# A minibinder for cyanobacterial PAP_fibrillin

The target is PAP_fibrillin from Cyanophyceae.

Target sequence: MSEALAQQKSALLHLLEATDRGRKVSPDQKAQILSQIAVLEALNPTPKPTSAPEGLEGNWLTLFTTSTALLRLAQLPFLTTGEIYQCIRAKAGRVFNVAEIQGSGWLGAWVPRGILAVSARFYPESERRVRVIFERLVFGSQALMSYEIESFLDLLEQAPERIPAIQIDIRRREPTGWLDITYLDEDLRLGRGSEGSVFVLKRVG

Starting binder sequence: MRDEKFEELKRFFRKAFKEFDEDQRLLFIAFYLVVRDNPIFRELFEDIIIDYFRNLTPEQVMDLKKRFKGNGDFEEFLEELRR

Modelled complex:
């Protein structure tokens, strides 16, 4: 990785440190972050990420987003999110978004720790774009499911019906979203969604 | 416990629920089903959920039944509504 690229990655990561995944940003901070994202995208070392999908494989941690259905769902009053993971099984064309949910505010002491997960399929539409088809929402108590991230991801993929949680079919009749993978290296991924959202994710496994 | 602040919270959540998109409403219903055995949460949210279901068409109720297929808590809630 060039010295210039490494410097630009560090600048982005520094800008993100106090943003709570994008929930705590001023308009000026948001503008700075979006500008830095564009700088990195111009330096993208992986211009055809869907042609070598092994680079997408694995577990990713969300560092920042401007919008997402998962993040908006997790922002109900009295709730807040902990870690937000995205697990990609590239050979199977599967993606699982998992948010750890906890209570916030005075009412939050009464809310059990939870998990909100979204199962989806994806397929490449171009060298940078994947089509995403959302299928299922899973919501439940961490205690009831004996939550541990690795085993939970296995159940989501292999036997979701065994998860003791509320499961909701969220398939739409028509359109699926798409995501452009606009930057990809060994440990960082940037993306832009069909609704204008922006994503920054770090590989964690 | 059930003072003016509690009634203000009920009004706040009722307004928020009206502004939810479809996915947010589904999640809120699911959350209610998880927490409704707690009497504080039941009192806080039950009227909002009951009013929502009372204004649904039969087709909308069937769609929710399909989306929540296999959820015993949801079926129990629907049975309670029929009274």
């Amino acid at each position: 990785m060039s010295e210039a690229l490494a410097q630009q990655k560090s600048a982005l990561l520094h800008l993100l440190e106090a943003t709570d995944r994008g929930r705590k940003v001023s308009p000026d901070q948001k503008a700075q972050i979006l500008s830095q994202i564009a700088v990195l995208e111009a330096l993208n070392p992986t211009p055809k990420p869907t042609s070598a999908p092994e680079g997408l494989e694995g577990n990713w941690l969300t560092l920042f987003t401007t919008s997402t259905a998962l993040l908006r769902l997790a922002q109900l009053p009295f709730l807040t999110t902990g870690e937000i993971y995205q697990c990609i099984r590239a050979k199977a064309g599967r993606v699982f978004n998992v948010a750890e949910i906890q209570g916030s505010g005075w009412l939050g002491a009464w809310v059990p720790r939870g998990i909100l997960a979204v199962s989806a399929r994806f397929y490449p539409e171009s060298e940078r774009r994947v089509r995403v088809i959302f299928e299922r929402l899973v919501f439940g108590s961490q205690a009831l499911m004996s939550y541990e991230i690795e085993s939970f991801l296995d159940l989501l993929e292999q036997a979701p019906e065994r998860i003791p949680a509320i499961q909701i079919d969220i398939r739409r009749r028509e359109p699926t979203g798409w995501l452009d993978i606009t930057y990809l290296d060994e440990d960082l991924r940037l993306g832009r969604g069909s609704e204008g959202s922006v994503f920054v994710l770090k590989r964690v496994g | 416990m059930r003072d003016e602040k509690f009634e203000e919270l009920k009004r706040f959540f009722r307004k928020a629920f009206k502004e939810f998109d479809e996915d947010q409403r589904l999640l809120f219903i699911a959350f209610y089903l998880v927490v409704r055995d707690n009497p504080i949460f039941r009192e806080l949210f039950e009227d909002i959920i009951i009013d929502y279901f009372r204004n649904l068409t039969p087709e909308q109720v069937m769609d929710l039944k399909k989306r929540f297929k296999g959820n015993g808590d949801f079926e129990e809630f629907l049975e309670e509504l029929r009274r």

All structures and changes in binding described here come from computation, not measurement.

## The central helix and its flanks

The grip of the L26->F variant on the target is predicted to loosen compared with the starting design. In the binder's helix 2, L26 rests against target I168, a strand residue. The phenylalanine variant cannot be placed reliably on the target, so its contacts are unknown. Both side chains are hydrophobic, but a rigid ring may fit poorly where a branched leucine sits comfortably. The starting design remains the current lead.

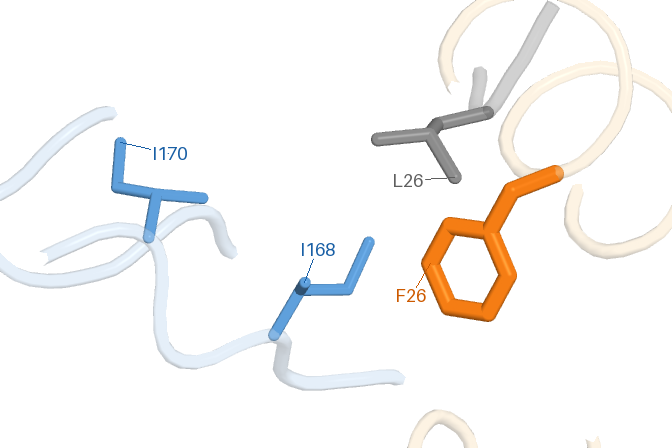
L26->F beside target I168 and I170, with the old side chain in gray, the new one in orange and target residues in blue. Each close-up shows one of several predicted models, with close polar atoms joined by dashes; the discussion ignores those that don't recur across predictions.

With F13->Y/K66->R, predicted binding goes up. In binder helix 1, the tyrosine keeps the phenylalanine's contacts with target loop residues P77 and F78. In helix 4, K66 has no persistent partner, whereas arginine forms a salt bridge with target D169, despite lying near the positive target R171. Binder R67 also settles against D169. The salt bridge is a plausible source of the gain, but neither mutation is tested alone. Both are carried into the new lead.

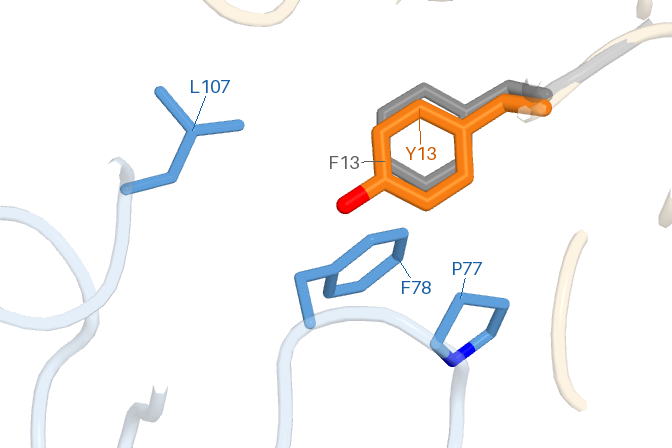
F13->Y with target P77, F78 and L107.

The predicted affinity of E19->G/F31->W/R67->V falls sharply, and no dependable complex emerges. In the current lead, binder E19 has no steady contact, F31 sits among target L76, F78, L79 and F139, and R67 hydrogen-bonds to the backbone of target D169. Tryptophan could crowd the hydrophobic site, valine would shorten the side chain beside D169, and glycine could destabilize helix 1. Their effects cannot be separated, and none is kept.

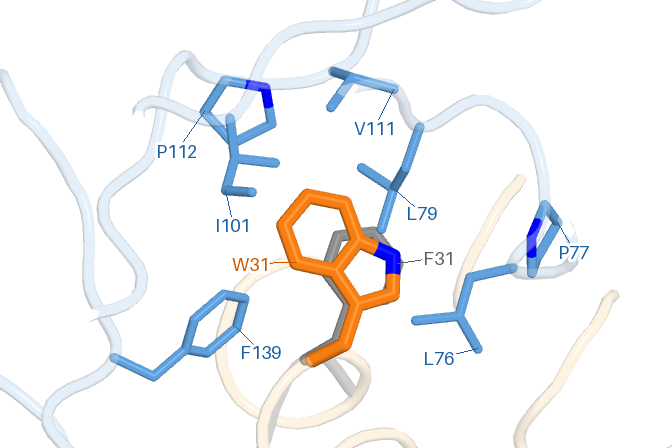
F31->W among target L76, P77, L79, I101, V111, P112 and F139.

Versus the current lead, A30->L is predicted to be the weaker binder. The small alanine in binder helix 2 touches target I166, while leucine also reaches L137, F139 and I168. However, binder L27 loses target L73 and F139, even as binder F31 picks up P77. The larger side chain probably disturbs the fit of the surrounding helix, a reminder that extra contacts at one position can cost others nearby. Alanine stays.

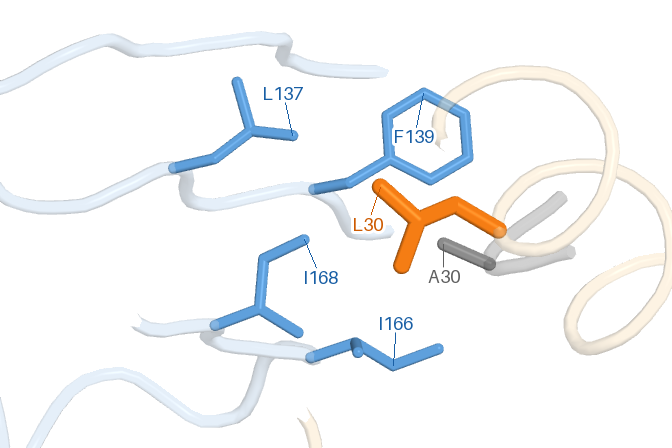
A30->L with target L137, F139, I166 and I168.

As far as predicted binding goes, F68->L is detrimental. From binder helix 4, F68 lies across target I166 and I168. The leucine variant yields no trustworthy structure of the complex, so the explanation is tentative: a smaller side chain may cover these isoleucines less well than a broad ring does. The lead keeps F68.

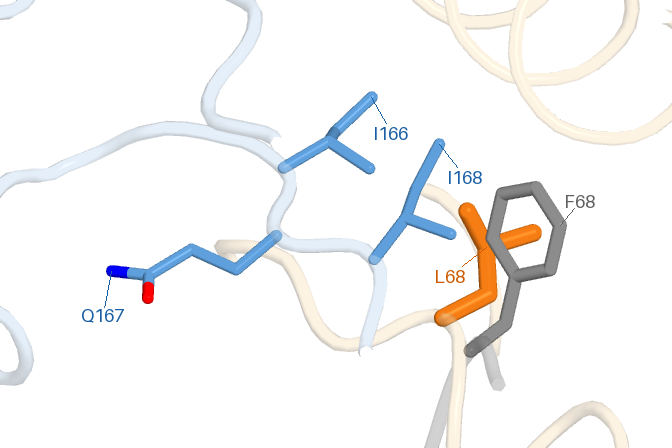
F68->L with target I166, Q167 and I168.

## Binder loops at the rim

When introduced into this binder, N38->M has essentially no effect on predicted binding. Binder N38 lies in a loop and only grazes target W110. Methionine makes fuller contact with that tryptophan, as a flexible nonpolar side chain can, but the contact brings no clear benefit. The mutation is not carried forward.

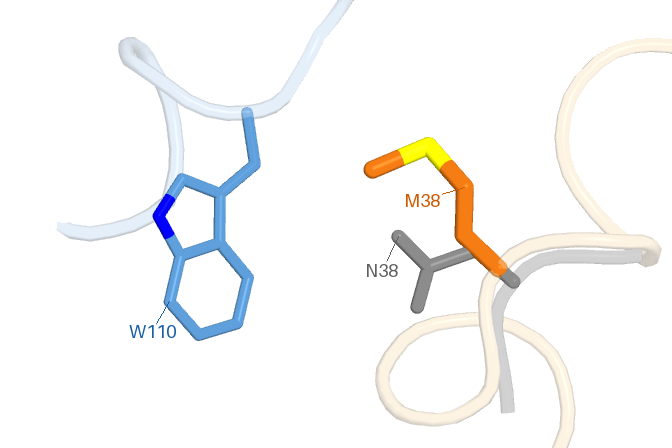
N38->M beside target W110.

The modelled grip of the F20->Y variant tightens greatly. Binder F20, in the loop before helix 2, has no lasting contact with the target, and tyrosine merely brushes target Q75 and P77. Elsewhere, binder F31 gains target P77, while binder N71 meets target I166 and hydrogen-bonds to the backbone of Q167. The light local contact hardly explains so large a gain, though the added hydroxyl may help the whole binder seat differently. This variant becomes the lead.

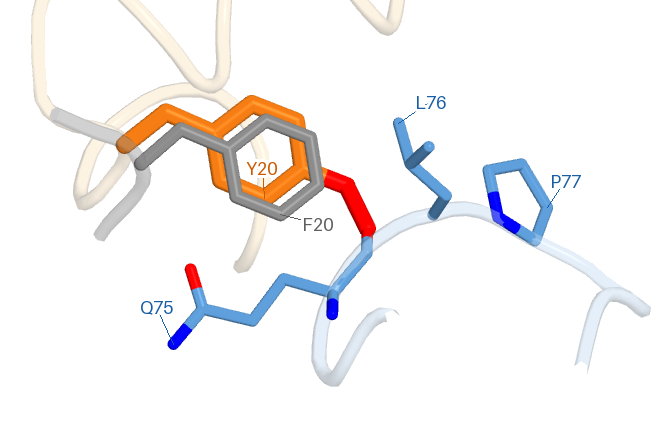
F20->Y with target Q75, L76 and P77.

## The nonpolar face of helix 2

With L26->A/F31->L/V34->A, predicted binding drops steeply. All three mutations shrink side chains on binder helix 2. In the lead, L26 covers target I168, F31 meets P77, L79 and F139, and V34 also leans on F139. The variant has no credible bound position. It probably gives up too much hydrophobic surface, although no single mutation can be blamed, and the lead is unchanged.

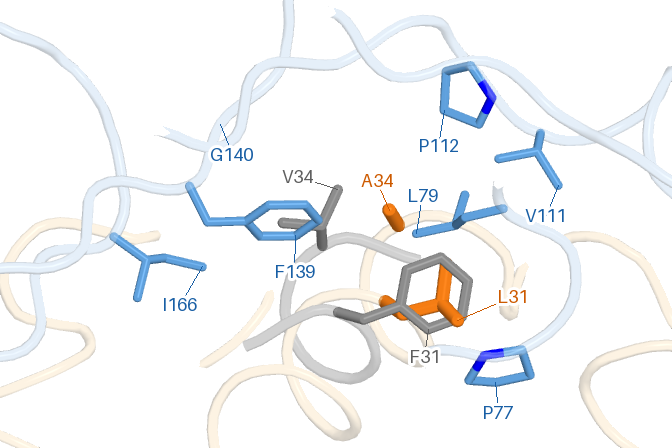
F31->L and V34->A with target P77, L79, V111, P112, F139, G140 and I166.

The computed affinity of L9->K/L27->V/N38->I increases. In binder helix 1, lysine retains leucine's contact with target W106, as its long hydrocarbon stem can lie along an aromatic ring. At binder position 27, valine keeps target L76 and L137 and trades L116 for L73. Isoleucine at binder position 38 skims target W110, much as asparagine does. These modest shifts do not reveal which mutation helps. All three pass into the new lead.

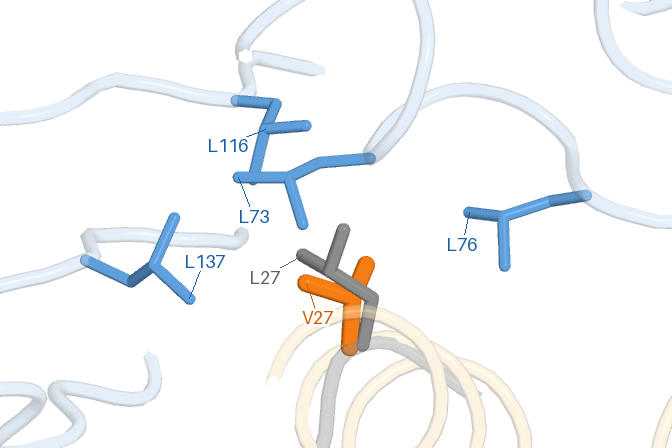
L27->V with target L73, L76, L116 and L137.

## Around target R72

Against the current lead, Q24->E is expected to bind more weakly. Binder Q24, early in helix 2, lies against target R72 and hydrogen-bonds to its backbone. Glutamate stays against R72 and forms a salt bridge, but the backbone bond disappears, and binder F31 loses target L76. Glutamine's amide can donate a hydrogen bond, which a charged carboxylate cannot. That bond seems to be worth more here than the charge pair, and Q24 stays.

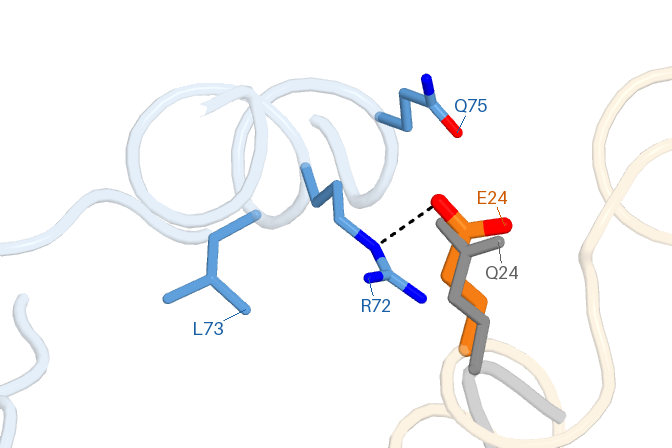
Q24->E with target R72, L73 and Q75.

For predicted binding, Q24->Y/V34->E/R66->F is highly detrimental. The tyrosine contacts target A69, R72 and L73 and hydrogen-bonds to the backbones of A69 and L73 instead of R72. Binder position 34 exchanges valine's contact with target F139 for a glutamate against I166, placing charge on a nonpolar surface. Phenylalanine at binder position 66 touches target D169 but cannot keep the salt bridge. Binder A30, F31 and L33 also lose target F139, L76 and I166, respectively. With so many possible causes, tyrosine itself cannot be judged. The variant is dropped.

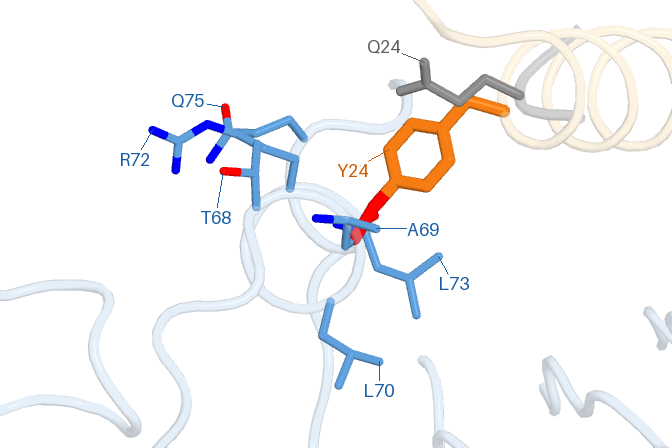
Q24->Y with target T68, A69, L70, R72, L73 and Q75.

Introducing Y20->F/Q24->E/F31->L severely impairs modelled binding. Binder position 20 loses its light contact with target Q75, L76 and P77, and E24 again replaces the backbone bond to target R72 with a salt bridge. Leucine at binder position 31 keeps target L79 and F139 but no longer reaches L76 or V111. Binder Y13 and F28 lose target F78 and L76, respectively, and binder D21 loses its salt bridge to R72. The first two mutations each go against an earlier single-mutation result, so the leucine's share is unclear. The lead stands.

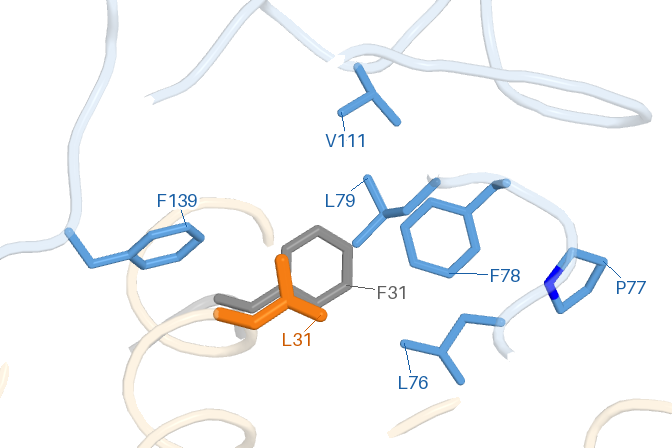
F31->L with target L76, P77, F78, L79, V111 and F139.

## Helix 3 and the patch around target W110

The F41->L variant is predicted to grip the target more tightly. In binder helix 3, leucine touches the same target residues as phenylalanine: F78, L107, W110 and V111. Elsewhere, binder F6 gains target W106 and binder D73 gains target I166. The smaller side chain may fill this patch adequately while letting other parts of the binder come closer. This variant takes over as the lead.

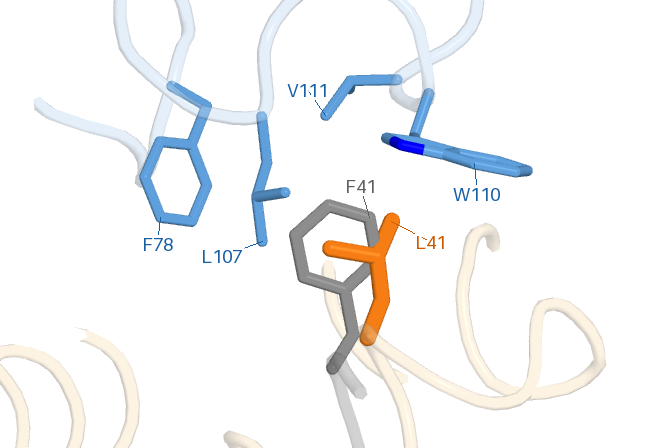
F41->L with target F78, L107, W110 and V111.

## The start of helix 2 and the surrounding contacts

With Q24->E/L26->F, computed binding goes down markedly. Binder E24 forms the salt bridge with target R72 at the expense of the backbone bond, and F26 makes only marginal contact with target I168, where leucine fits closely. Binder F12 gains target P77 and binder F31 shifts from P77 to F78. Meanwhile, binder K5 loses target W106, and binder Y20 loses the hydrogen bond it makes to the backbone of target Q75 in the lead. Each mutation is unfavorable alone in an earlier lead, so both probably contribute. Neither is kept.

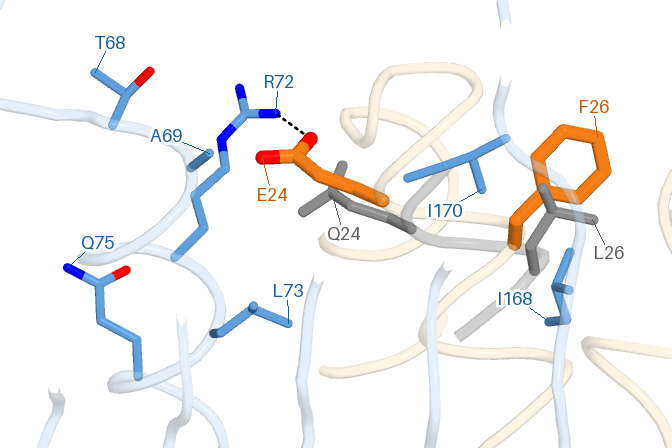
Q24->E and L26->F with target T68, A69, R72, L73, Q75, I168 and I170.

The predicted affinity of Y13->E/Q24->Y/F31->L decreases greatly, and its position on the target is uncertain. In the lead, binder Y13 covers target P77 and F78, Q24 bonds to the backbone of target R72, and F31 nestles among target L76, P77, L79 and F139. Removing both rings near P77, and replacing one with a charge, could undermine that patch, though the individual effects are unresolved. The lead is retained.

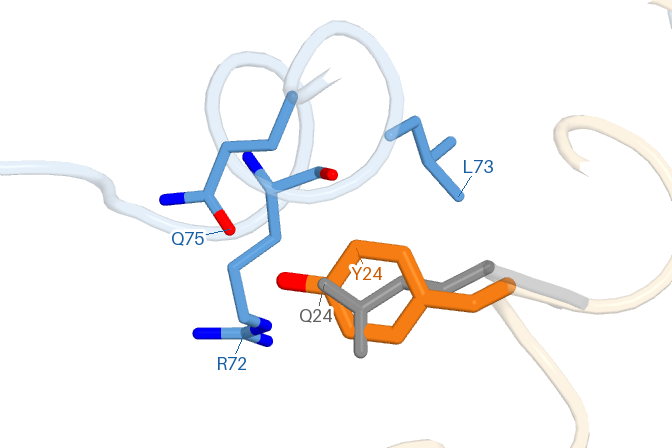
Q24->Y, with the variant laid onto the earlier design's pose, beside target R72, L73 and Q75.

Compared with the current lead, Q24->E/N71->A is probably the weaker binder. Binder E24 pairs with target R72 and touches L73 and L76, but again lacks the backbone bond. Binder N71, in a loop, contacts target I166 and bonds to the backbone of Q167, whereas alanine only brushes them. Binder F12 gains target P77 and binder Y20 lies against L76 and P77, but Y20 loses its bond to target Q75, and binder K5 and F6 leave target W106. The lost hydrogen bonds may explain the decline, although the alanine is never tested alone. The variant is not adopted.

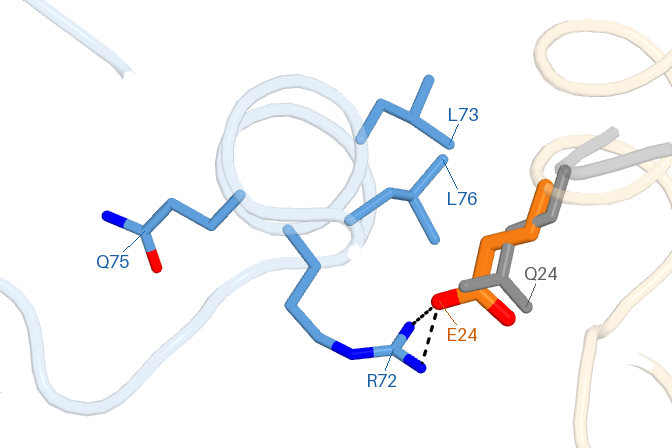
Q24->E with target R72, L73, Q75 and L76.

## What the target asks of a binder

The best design overall carries L9->K/F13->Y/F20->Y/L27->V/N38->I/F41->L/K66->R. It has a confidently modelled interface and is predicted to bind far better than the starting design.

Final binder sequence: MRDEKFEEKKRFYRKAFKEYDEDQRLVFIAFYLVVRDIPILRELFEDIIIDYFRNLTPEQVMDLKRRFKGNGDFEEFLEELRR

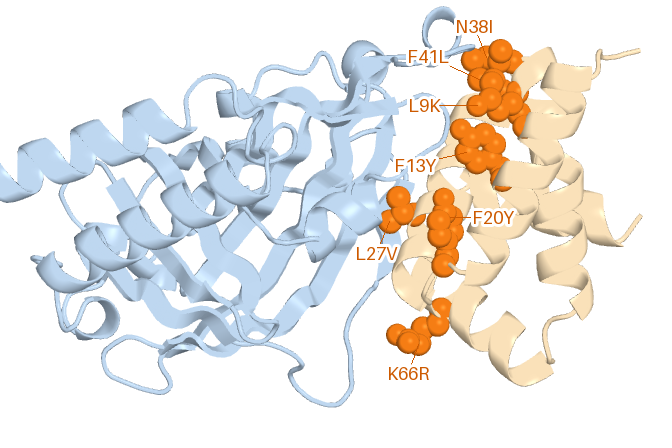
The whole final complex, with the target in pale blue, the binder in pale orange and the side chains that differ from the start as orange spheres.

The predictions favor a hydrophobic center with carefully sized side chains. Binder helix 2 presents L26, V27, A30, F31, L33 and V34 to target L73, L76, P77, L79, L116, L137, F139, I166 and I168. Leucine is preferred to phenylalanine at binder positions 26 and 41, the latter facing the patch around target W110. Alanine is preferred to leucine at 30, while 68 favors phenylalanine over leucine. Keeping F31 is prudent, although every unfavorable replacement there comes with other mutations. Target P77 and F78 accept either phenylalanine or tyrosine from binder position 13.

At the rim, the predictions favor polar groups that reach the target's backbone: binder Y20 to target Q75, Q24 to R72 and, less certainly, N71 to Q167. Target D169 is held by backbone hydrogen bonds from binder R67 and a salt bridge from R66, while target R172 pairs with binder D23. The models argue against trading the Q24 hydrogen bond for a salt bridge, adding bulk at 26 or 30, and shrinking several central side chains together. More tentatively, they also discourage acidic residues at binder positions 13 and 34, which face nonpolar parts of the target.